Scientist: How does a small protein cover a sheet of exposed aromatic side chains while accommodating the charged and polar groups around it? That is the problem at this site on an alpha-amylase domain-containing protein from Halobacteriales.

The target sequence, possibly one domain of the protein, is: RNLAGGETYWRHADSDLGVYERYNNLLVGINNGGSSRTQSVYTSWTNTTLHDYSGTAGDVTTDGSGWVDITVPSEGWVFYAPN

The starting minibinder, 81 residues long, is: MSEKVREELREVVKDPSISERNKEIARQLLEGKPVYLDDGNKPMKLEPKDGYLYLVMDDPQYGFKAFRLVNKLDQFFKYIN

In silico complex, binder last:
């Protein structure tokens, strides 16, 4: 199944950390920094458990307004999807 | 791109769990060609440059950013595109 479909929405970006959503399919975090980062981001999913396909940070659950905290390891990635 | 990154891309091309679309992207990157990942309104591409492979974005809110894809490229190609 192709999880990379949908329009790209950047939910956060700074010099070290980028977080984007492929609308309704995938949330991706990329950290080029030297420290682990936890970042609160808006998503299209409310009250939804997102499964960590990268296997590094573990599952997260969005709140009723669509916000979630994700933790991205230094020099690492996370990939989340609702299934 | 560094030889380490090239080796990771060659492993992507050989991995039977990776889609043919994503293998073709890896092949074009091995040729040194940038590849656009998003058919939508906001450009996003993979670009080999200066020893690295970059995920490049240009967004009205966040501006221009580039993020190095330095580890686990097989996971990128399995899940992201």
């Amino acid at each position: 199944r192709n999880l990379a479909g949908g329009e790209t929405y950047w939910r956060h970006a700074d010099s070290d950390l980028g977080v984007y959503e492929r609308y309704n399919n995938l949330l991706v975090g990329i950290n080029n920094g030297g420290s682990s980062r936890t970042q609160s981001v808006y998503t299209s999913w409310t009250n939804t458990t997102l499964h960590d396909y990268s296997g590094t940070a573990g599952d997260v659950t969005t709140d009723g307004s669509g916000w979630v905290d994700i933790t991205v390891p230094s020099e690492g990635w996370v990939f989340y999807a609702p299934n | 791109m560094s030889e380490k990154v090239r080796e990771e891309l060659r492993e992507v091309v050989k991995d039977p769990s990776i889609s043919e679309r994503n293998k073709e992207i890896a092949r074009q990157l091995l040729e040194g060609k940038p590849v656009y990942l998003d058919d939508g309104n906001k450009p996003m591409k993979l670009e080999p440059k200066d020893g690295y492979l970059y995920l490049v974005m240009d967004d009205p809110q966040y501006g221009f950013k580039a993020f190095r894809l330095v580890n686990k490229l097989d996971q990128f190609f399995k899940y992201i595109n």

Colleague: Every structure here is computed, and so is each verdict on whether binding rises, falls or holds. Each step makes substitutions in the parent, the best binder so far, and is compared with it.

Scientist: What happens with Y62F and N71D?

Colleague: Y62, in the binder's third strand, lies against target W10, R11, H12 and A13 and hydrogen-bonds to the R11 backbone. Loop residue N71 grazes target E75 and W77. Predicted binding is about unchanged, so the parent stays. F62 keeps the packing without the hydrogen bond, and D71's backbone bonds to target W77. The ring may matter more than its hydroxyl.

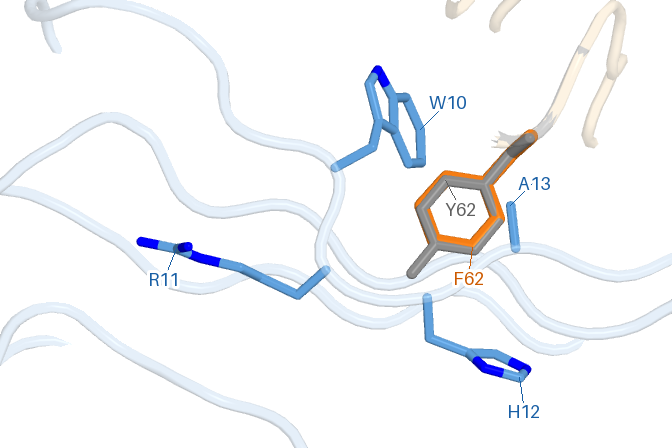
Y62F beside target W10, R11, H12 and A13, with the old side chain gray, the new one orange and target residues blue. Throughout, dashed lines are the polar contacts of just the one model drawn; the discussion ignores those that don't recur across predictions.

Scientist: And K65Q with F67A, along the same strand?

Colleague: K65 touches target A13 and D14, while F67 covers target W10, D16, L17, G18 and N32. This variant is predicted to bind much more weakly. It has no reliable placement on the target. Removing a ring with so many neighbors probably leaves a gap, though K65Q could contribute.

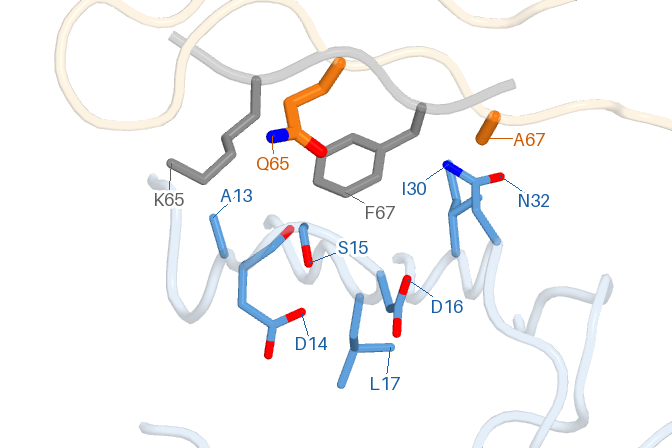
F67A and K65Q near target A13, D14, D16, L17 and N32.

Scientist: What about N41R and Q75M?

Colleague: Loop residue N41 brushes target E7, and Q75, in the third helix, rests on target F79. The pair is predicted to bind about as tightly as the parent, which stays. R41 still only brushes E7, and M75 settles against target S54, apparently trading one modest contact for another.

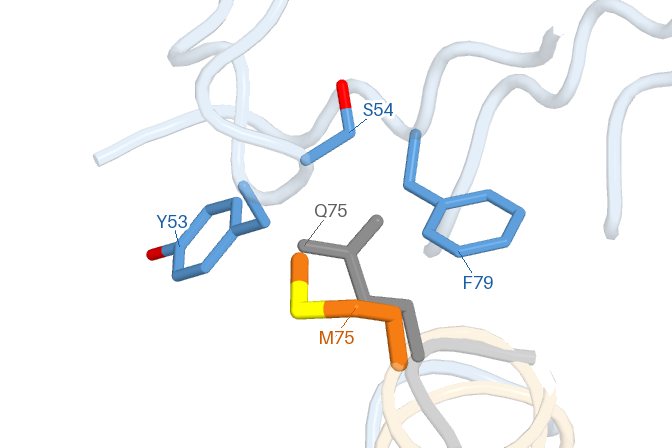
Q75M near target Y53, S54 and F79.

Scientist: Suppose N41Y comes with M44V?

Colleague: Besides that light contact at N41, this affects M44, which reaches from the first strand to target T8, W10 and Y20. Again, predicted binding holds level and nothing is kept. Y41 finds no steady partner, and the shorter V44 retains only W10. Binder L55 adds contacts with target W10 and I30, perhaps compensating.

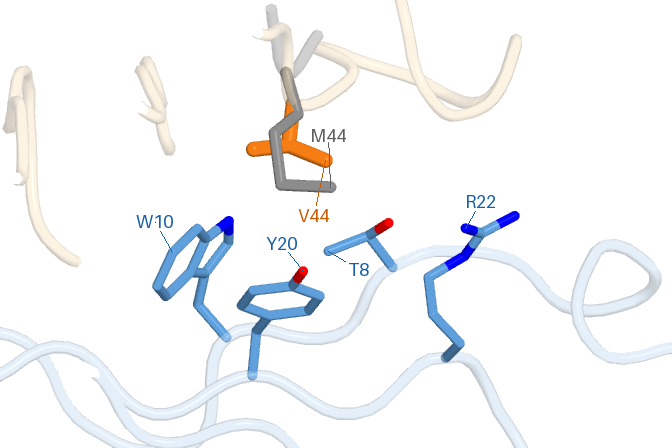
M44V near target T8, W10, Y20 and R22.

Scientist: How do Q75I and F76G fare in the third helix?

Colleague: Q75 meets target F79, and F76 lies against target W77. Much weaker binding is predicted, with no dependable model of the complex. Glycine removes the ring and tends to destabilize helices, so F76G is the likelier cause, although it is not isolated.

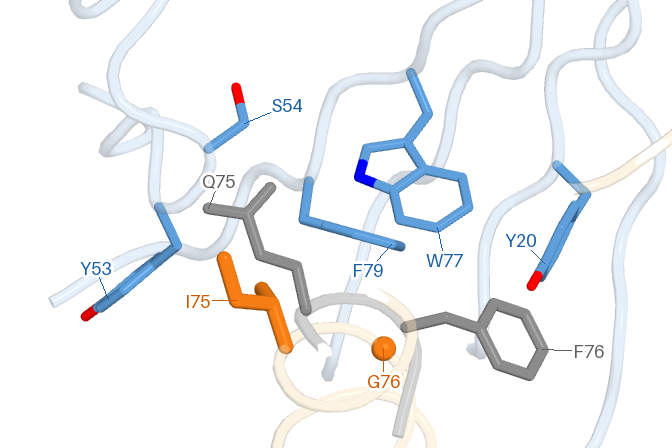
F76G and Q75I near target Y53, S54, W77 and F79.

Scientist: What do D38E and M57A do?

Colleague: D38, in a loop, has no lasting target contact, and M57, in the second strand, touches target W10. The variant is predicted to bind much as the parent does and is set aside. The longer E38 hydrogen-bonds to target T8 and forms a salt bridge with target R22, while A57 still touches W10. Exposed polar bonds may gain little because they replace bonds to water, or the smaller alanine may offset them.

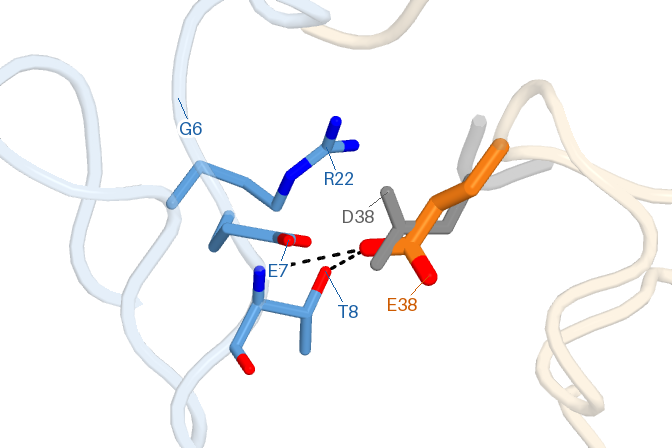
D38E near target E7, T8 and R22.

Scientist: And D59F together with Y62S?

Colleague: D59, in the second strand, just grazes target W10, and Y62 spans the target from W10 to A13. Together they are predicted to bind far more weakly. F59 reaches W10, but S62 makes no steady contact, and binder M44 and F67 both lose W10. A ring at 59 does not seem to replace one at 62.

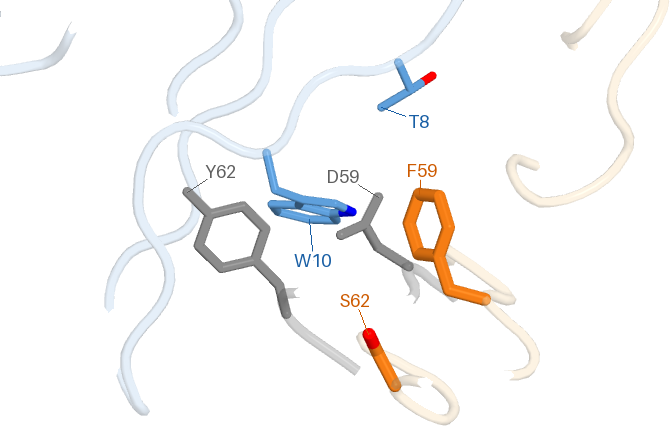
Y62S and D59F near target T8 and W10, with the old binder laid onto the new pose.

Scientist: What if D59E is paired with Q75K?

Colleague: The old contacts are again the slight one with target W10 and the one with target F79. Predicted binding is essentially the same, leaving the parent in place. E59 lies against W10, and K75 touches target S54 and W77 and bonds to the S54 backbone. Contacts are lost elsewhere, including binder L69's with W77, so the changes may cancel.

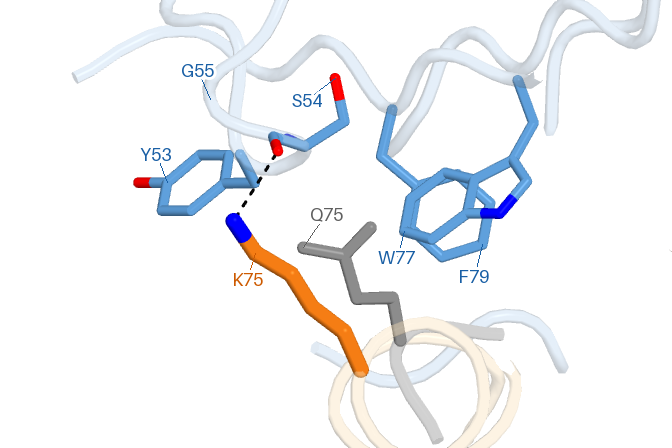
Q75K near target Y53, S54, W77 and F79.

Scientist: What comes of R68P and Y79L?

Colleague: R68, in the third strand, hydrogen-bonds with target N32, partly through its own backbone, and forms a salt bridge with target E75. Y79, in the third helix, contacts target Y53 and F79. The prediction is much weaker binding, and no trustworthy arrangement emerges. Proline lacks a backbone NH and fits strands poorly, which makes it the main suspect.

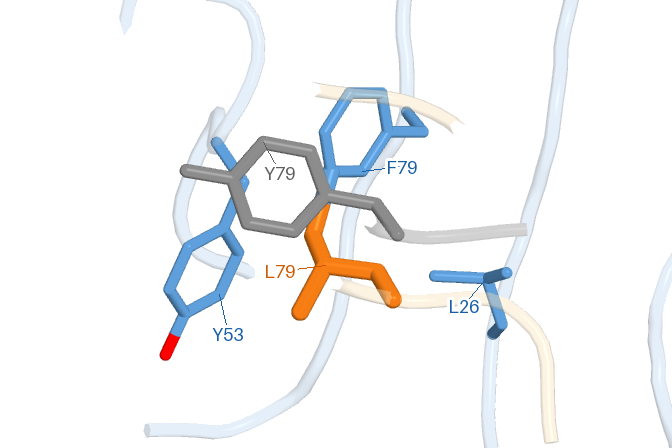
Y79L near target L26, Y53 and F79.

Scientist: And Y79L with N41D?

Colleague: Y79 starts against target Y53 and F79, and N41 only skims target E7. This design is predicted to bind more tightly and becomes the parent. L79 keeps both aromatic partners and adds target W77, while D41 has no stable contact. Binder L55 and L69 also gain target I30. Leucine may fit better among the rings, though the two substitutions share the credit. This also strengthens the case against proline in the previous step.

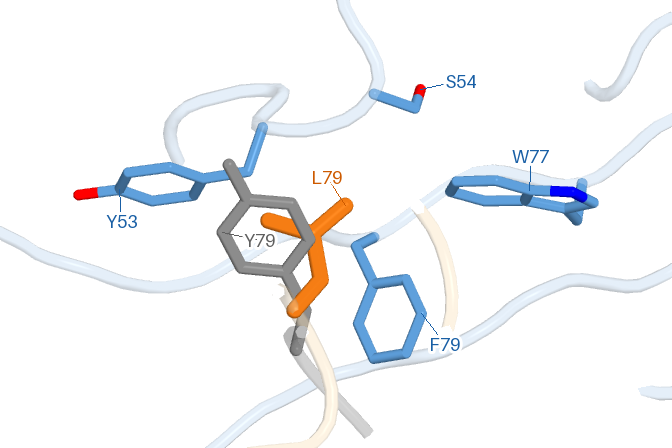
Y79L among target Y53, S54, W77 and F79.

Scientist: On that parent, what about L55Y and Y62F?

Colleague: L55, in the second strand, sits against target Y20 and I30, and Y62 still spans target W10 to A13. The variant is predicted to bind more weakly. Y55 keeps its partners and adds a hydrogen bond to Y20, F62 loses its bond to target R11, and binder L69 loses I30. Since Y62F was tolerated earlier, crowding by the tyrosine is plausible.

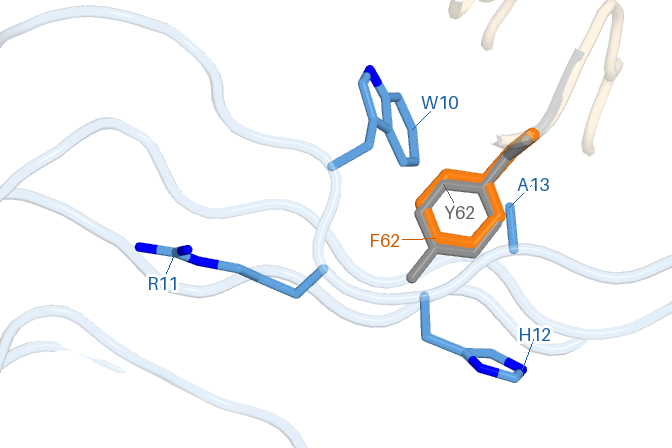
Y62F against target W10, R11, H12 and A13.

Scientist: How about Y62I with the reversal L79Y?

Colleague: Y62 holds that same stretch, and L79 touches target Y53, W77 and F79. Binding is predicted to be far weaker. I62 reaches only target W10 and A13, and Y79 loses W77. A branched side chain probably cannot cover the strip as a flat ring does, and the reversal may add to the cost.

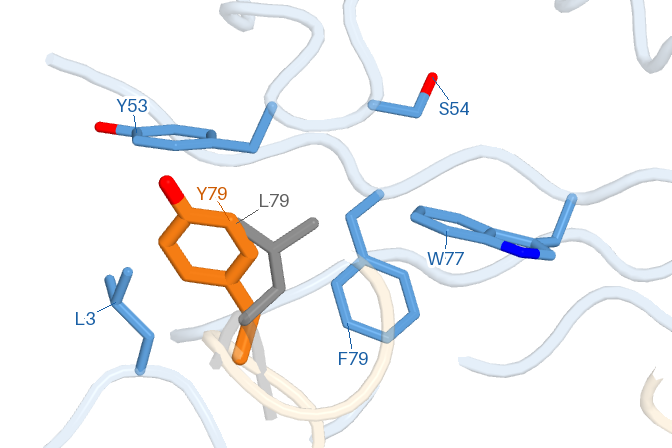
L79Y near target Y53, S54, W77 and F79.

Scientist: And amides at those positions, Y62N and L79Q?

Colleague: They replace the ring along target W10 to A13 and the leucine among the target's aromatics. This pair, too, is predicted to bind much more weakly. N62 hardly reaches W10 and A13, Q79 loses target W77, and binder I80 loses target F79. Both patches seem to prefer nonpolar cover, though the costs cannot be separated.

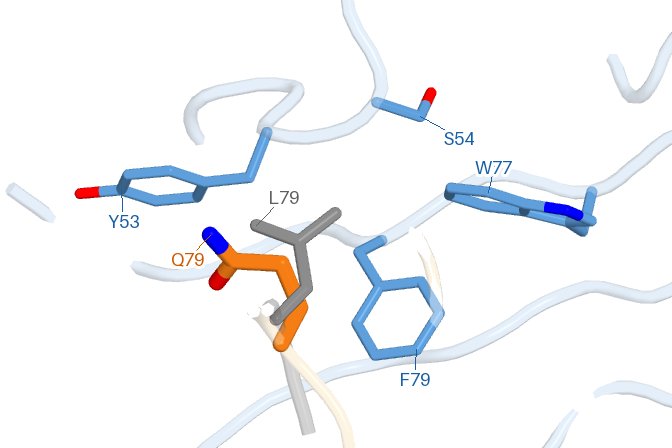
L79Q near target Y53, S54, W77 and F79.

Scientist: What happens with L55Q and F67L?

Colleague: L55 contacts target Y20 and I30, and F67 covers target W10, D16, L17 and G18. The design is predicted to bind far more weakly, and its position on the target is uncertain. A polar group on a hydrophobic patch and a smaller side chain at 67 could each be responsible.

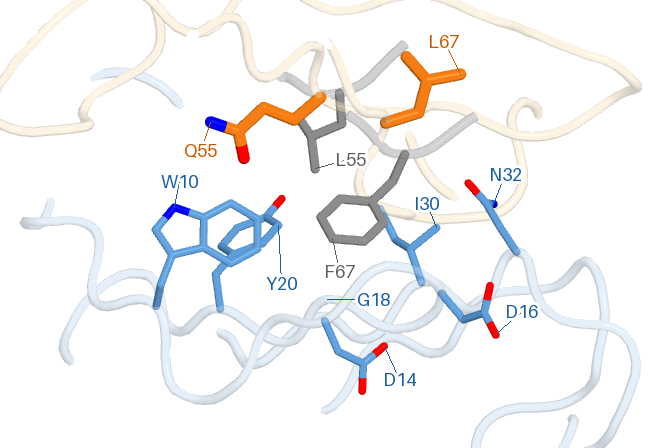
F67L and L55Q near target W10, D16, G18, Y20 and I30, with the variant laid onto the earlier design's pose.

Scientist: What about D38T and A66Q?

Colleague: In this parent D38 hydrogen-bonds to target T8, and A66, in the third strand, lightly touches target N32. Weaker binding is predicted. T38 loses the hydrogen bond, Q66 gains nothing, and the backbone of binder L37 lets go of target R22. The loop may sit less well without its acidic side chain.

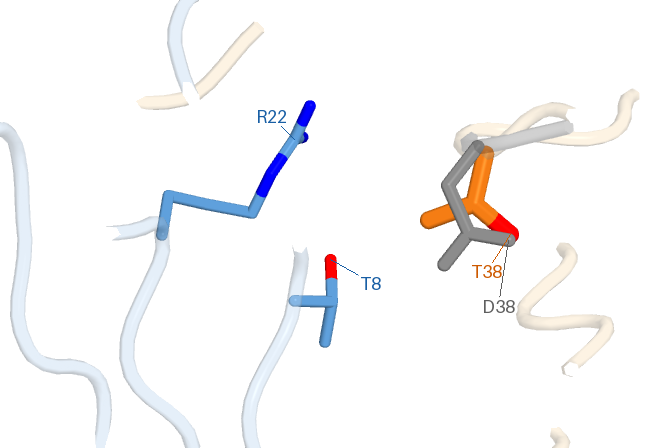
D38T near target T8 and R22.

Scientist: And M44I with N71S?

Colleague: M44 touches target T8, W10 and Y20, while N71 now hydrogen-bonds to target W77 and the E75 backbone. The variant is predicted to bind more weakly. S71 preserves both bonds, and I44 loses T8. But valine also lost T8 without an overall penalty, so the contacts do not explain this result.

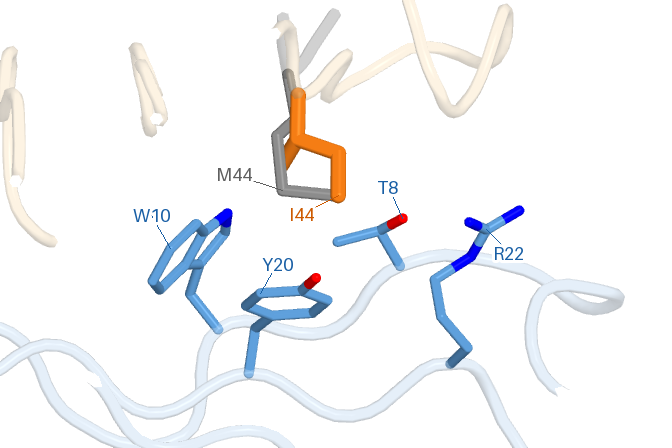
M44I near target T8, W10, Y20 and R22.

Scientist: What do E47M and R68K change?

Colleague: E47, in the first strand, has no steady target partner, whereas R68 engages target N32 and E75. Predicted binding is comparable, and the parent stays. M47 makes no lasting contact, and K68 keeps only its backbone bond to N32. The salt bridge therefore looks dispensable, and the backbone may be what counts.

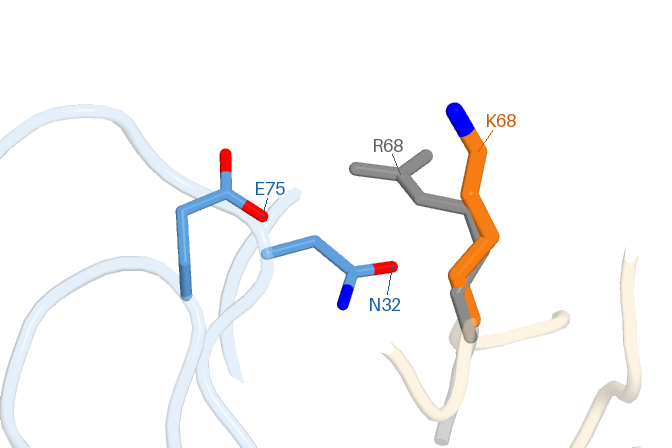
R68K near target N32 and E75.

Scientist: How does F67W with D74T turn out?

Colleague: F67 lies over target W10, D16, L17 and G18, and D74, in the third helix, has no stable target contact. The pair is predicted to bind more tightly and is carried forward. W67 keeps those partners, adds target A13 and N32, and hydrogen-bonds to the target's D14 backbone. The larger ring with its NH donor plausibly suits this partly polar surface. T74 stays off the interface, but an indirect effect is possible.

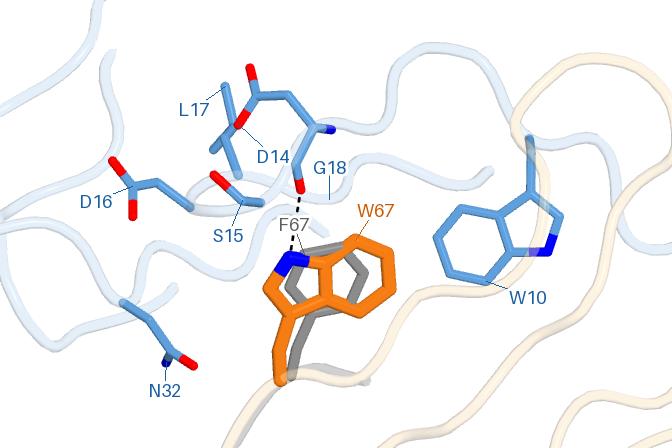
F67W among target W10, D14, D16, L17, G18 and N32.

Scientist: Which design is best overall?

Colleague: The one carrying N41D, F67W, D74T and Y79L. Its modelled interface is confident, and it is predicted to bind much more tightly than the starting binder.

Its sequence is: MSEKVREELREVVKDPSISERNKEIARQLLEGKPVYLDDGDKPMKLEPKDGYLYLVMDDPQYGFKAWRLVNKLTQFFKLIN

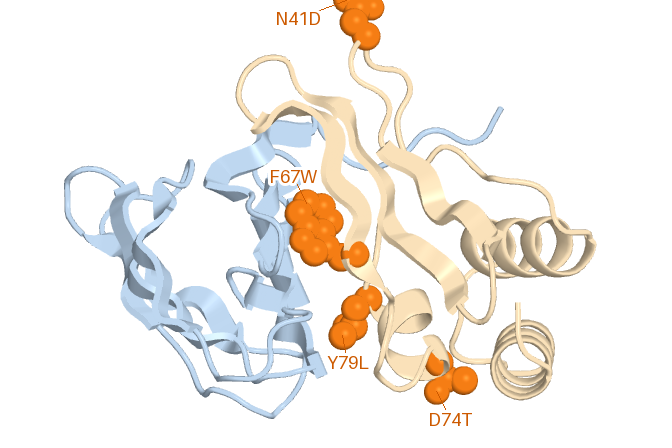
The whole final complex, with the target pale blue, the binder pale orange and side chains that differ from the start as orange spheres.

Scientist: So what does this target want from a binder?

Colleague: The predictions favor nonpolar cover for two patches. Around target W10, they favor an aromatic ring at binder 62 and a large one at 67, preferably tryptophan, with M44 and L55 against target Y20. Around target Y53, W77 and F79, they favor leucine at binder 79 beside F76. At the edges, they favor an acid at 38 near target T8 and a backbone at 68 that can bond to target N32. Binder positions 41 and 75 accept varied side chains, and extra polar contacts bring no dependable gain.

Because substitutions came in pairs, the cautions are inferences. The predictions argue against losing the ring at 62 or 67, bulky or polar replacements at 55, glutamine at 79, glycine at 76 and proline at 68.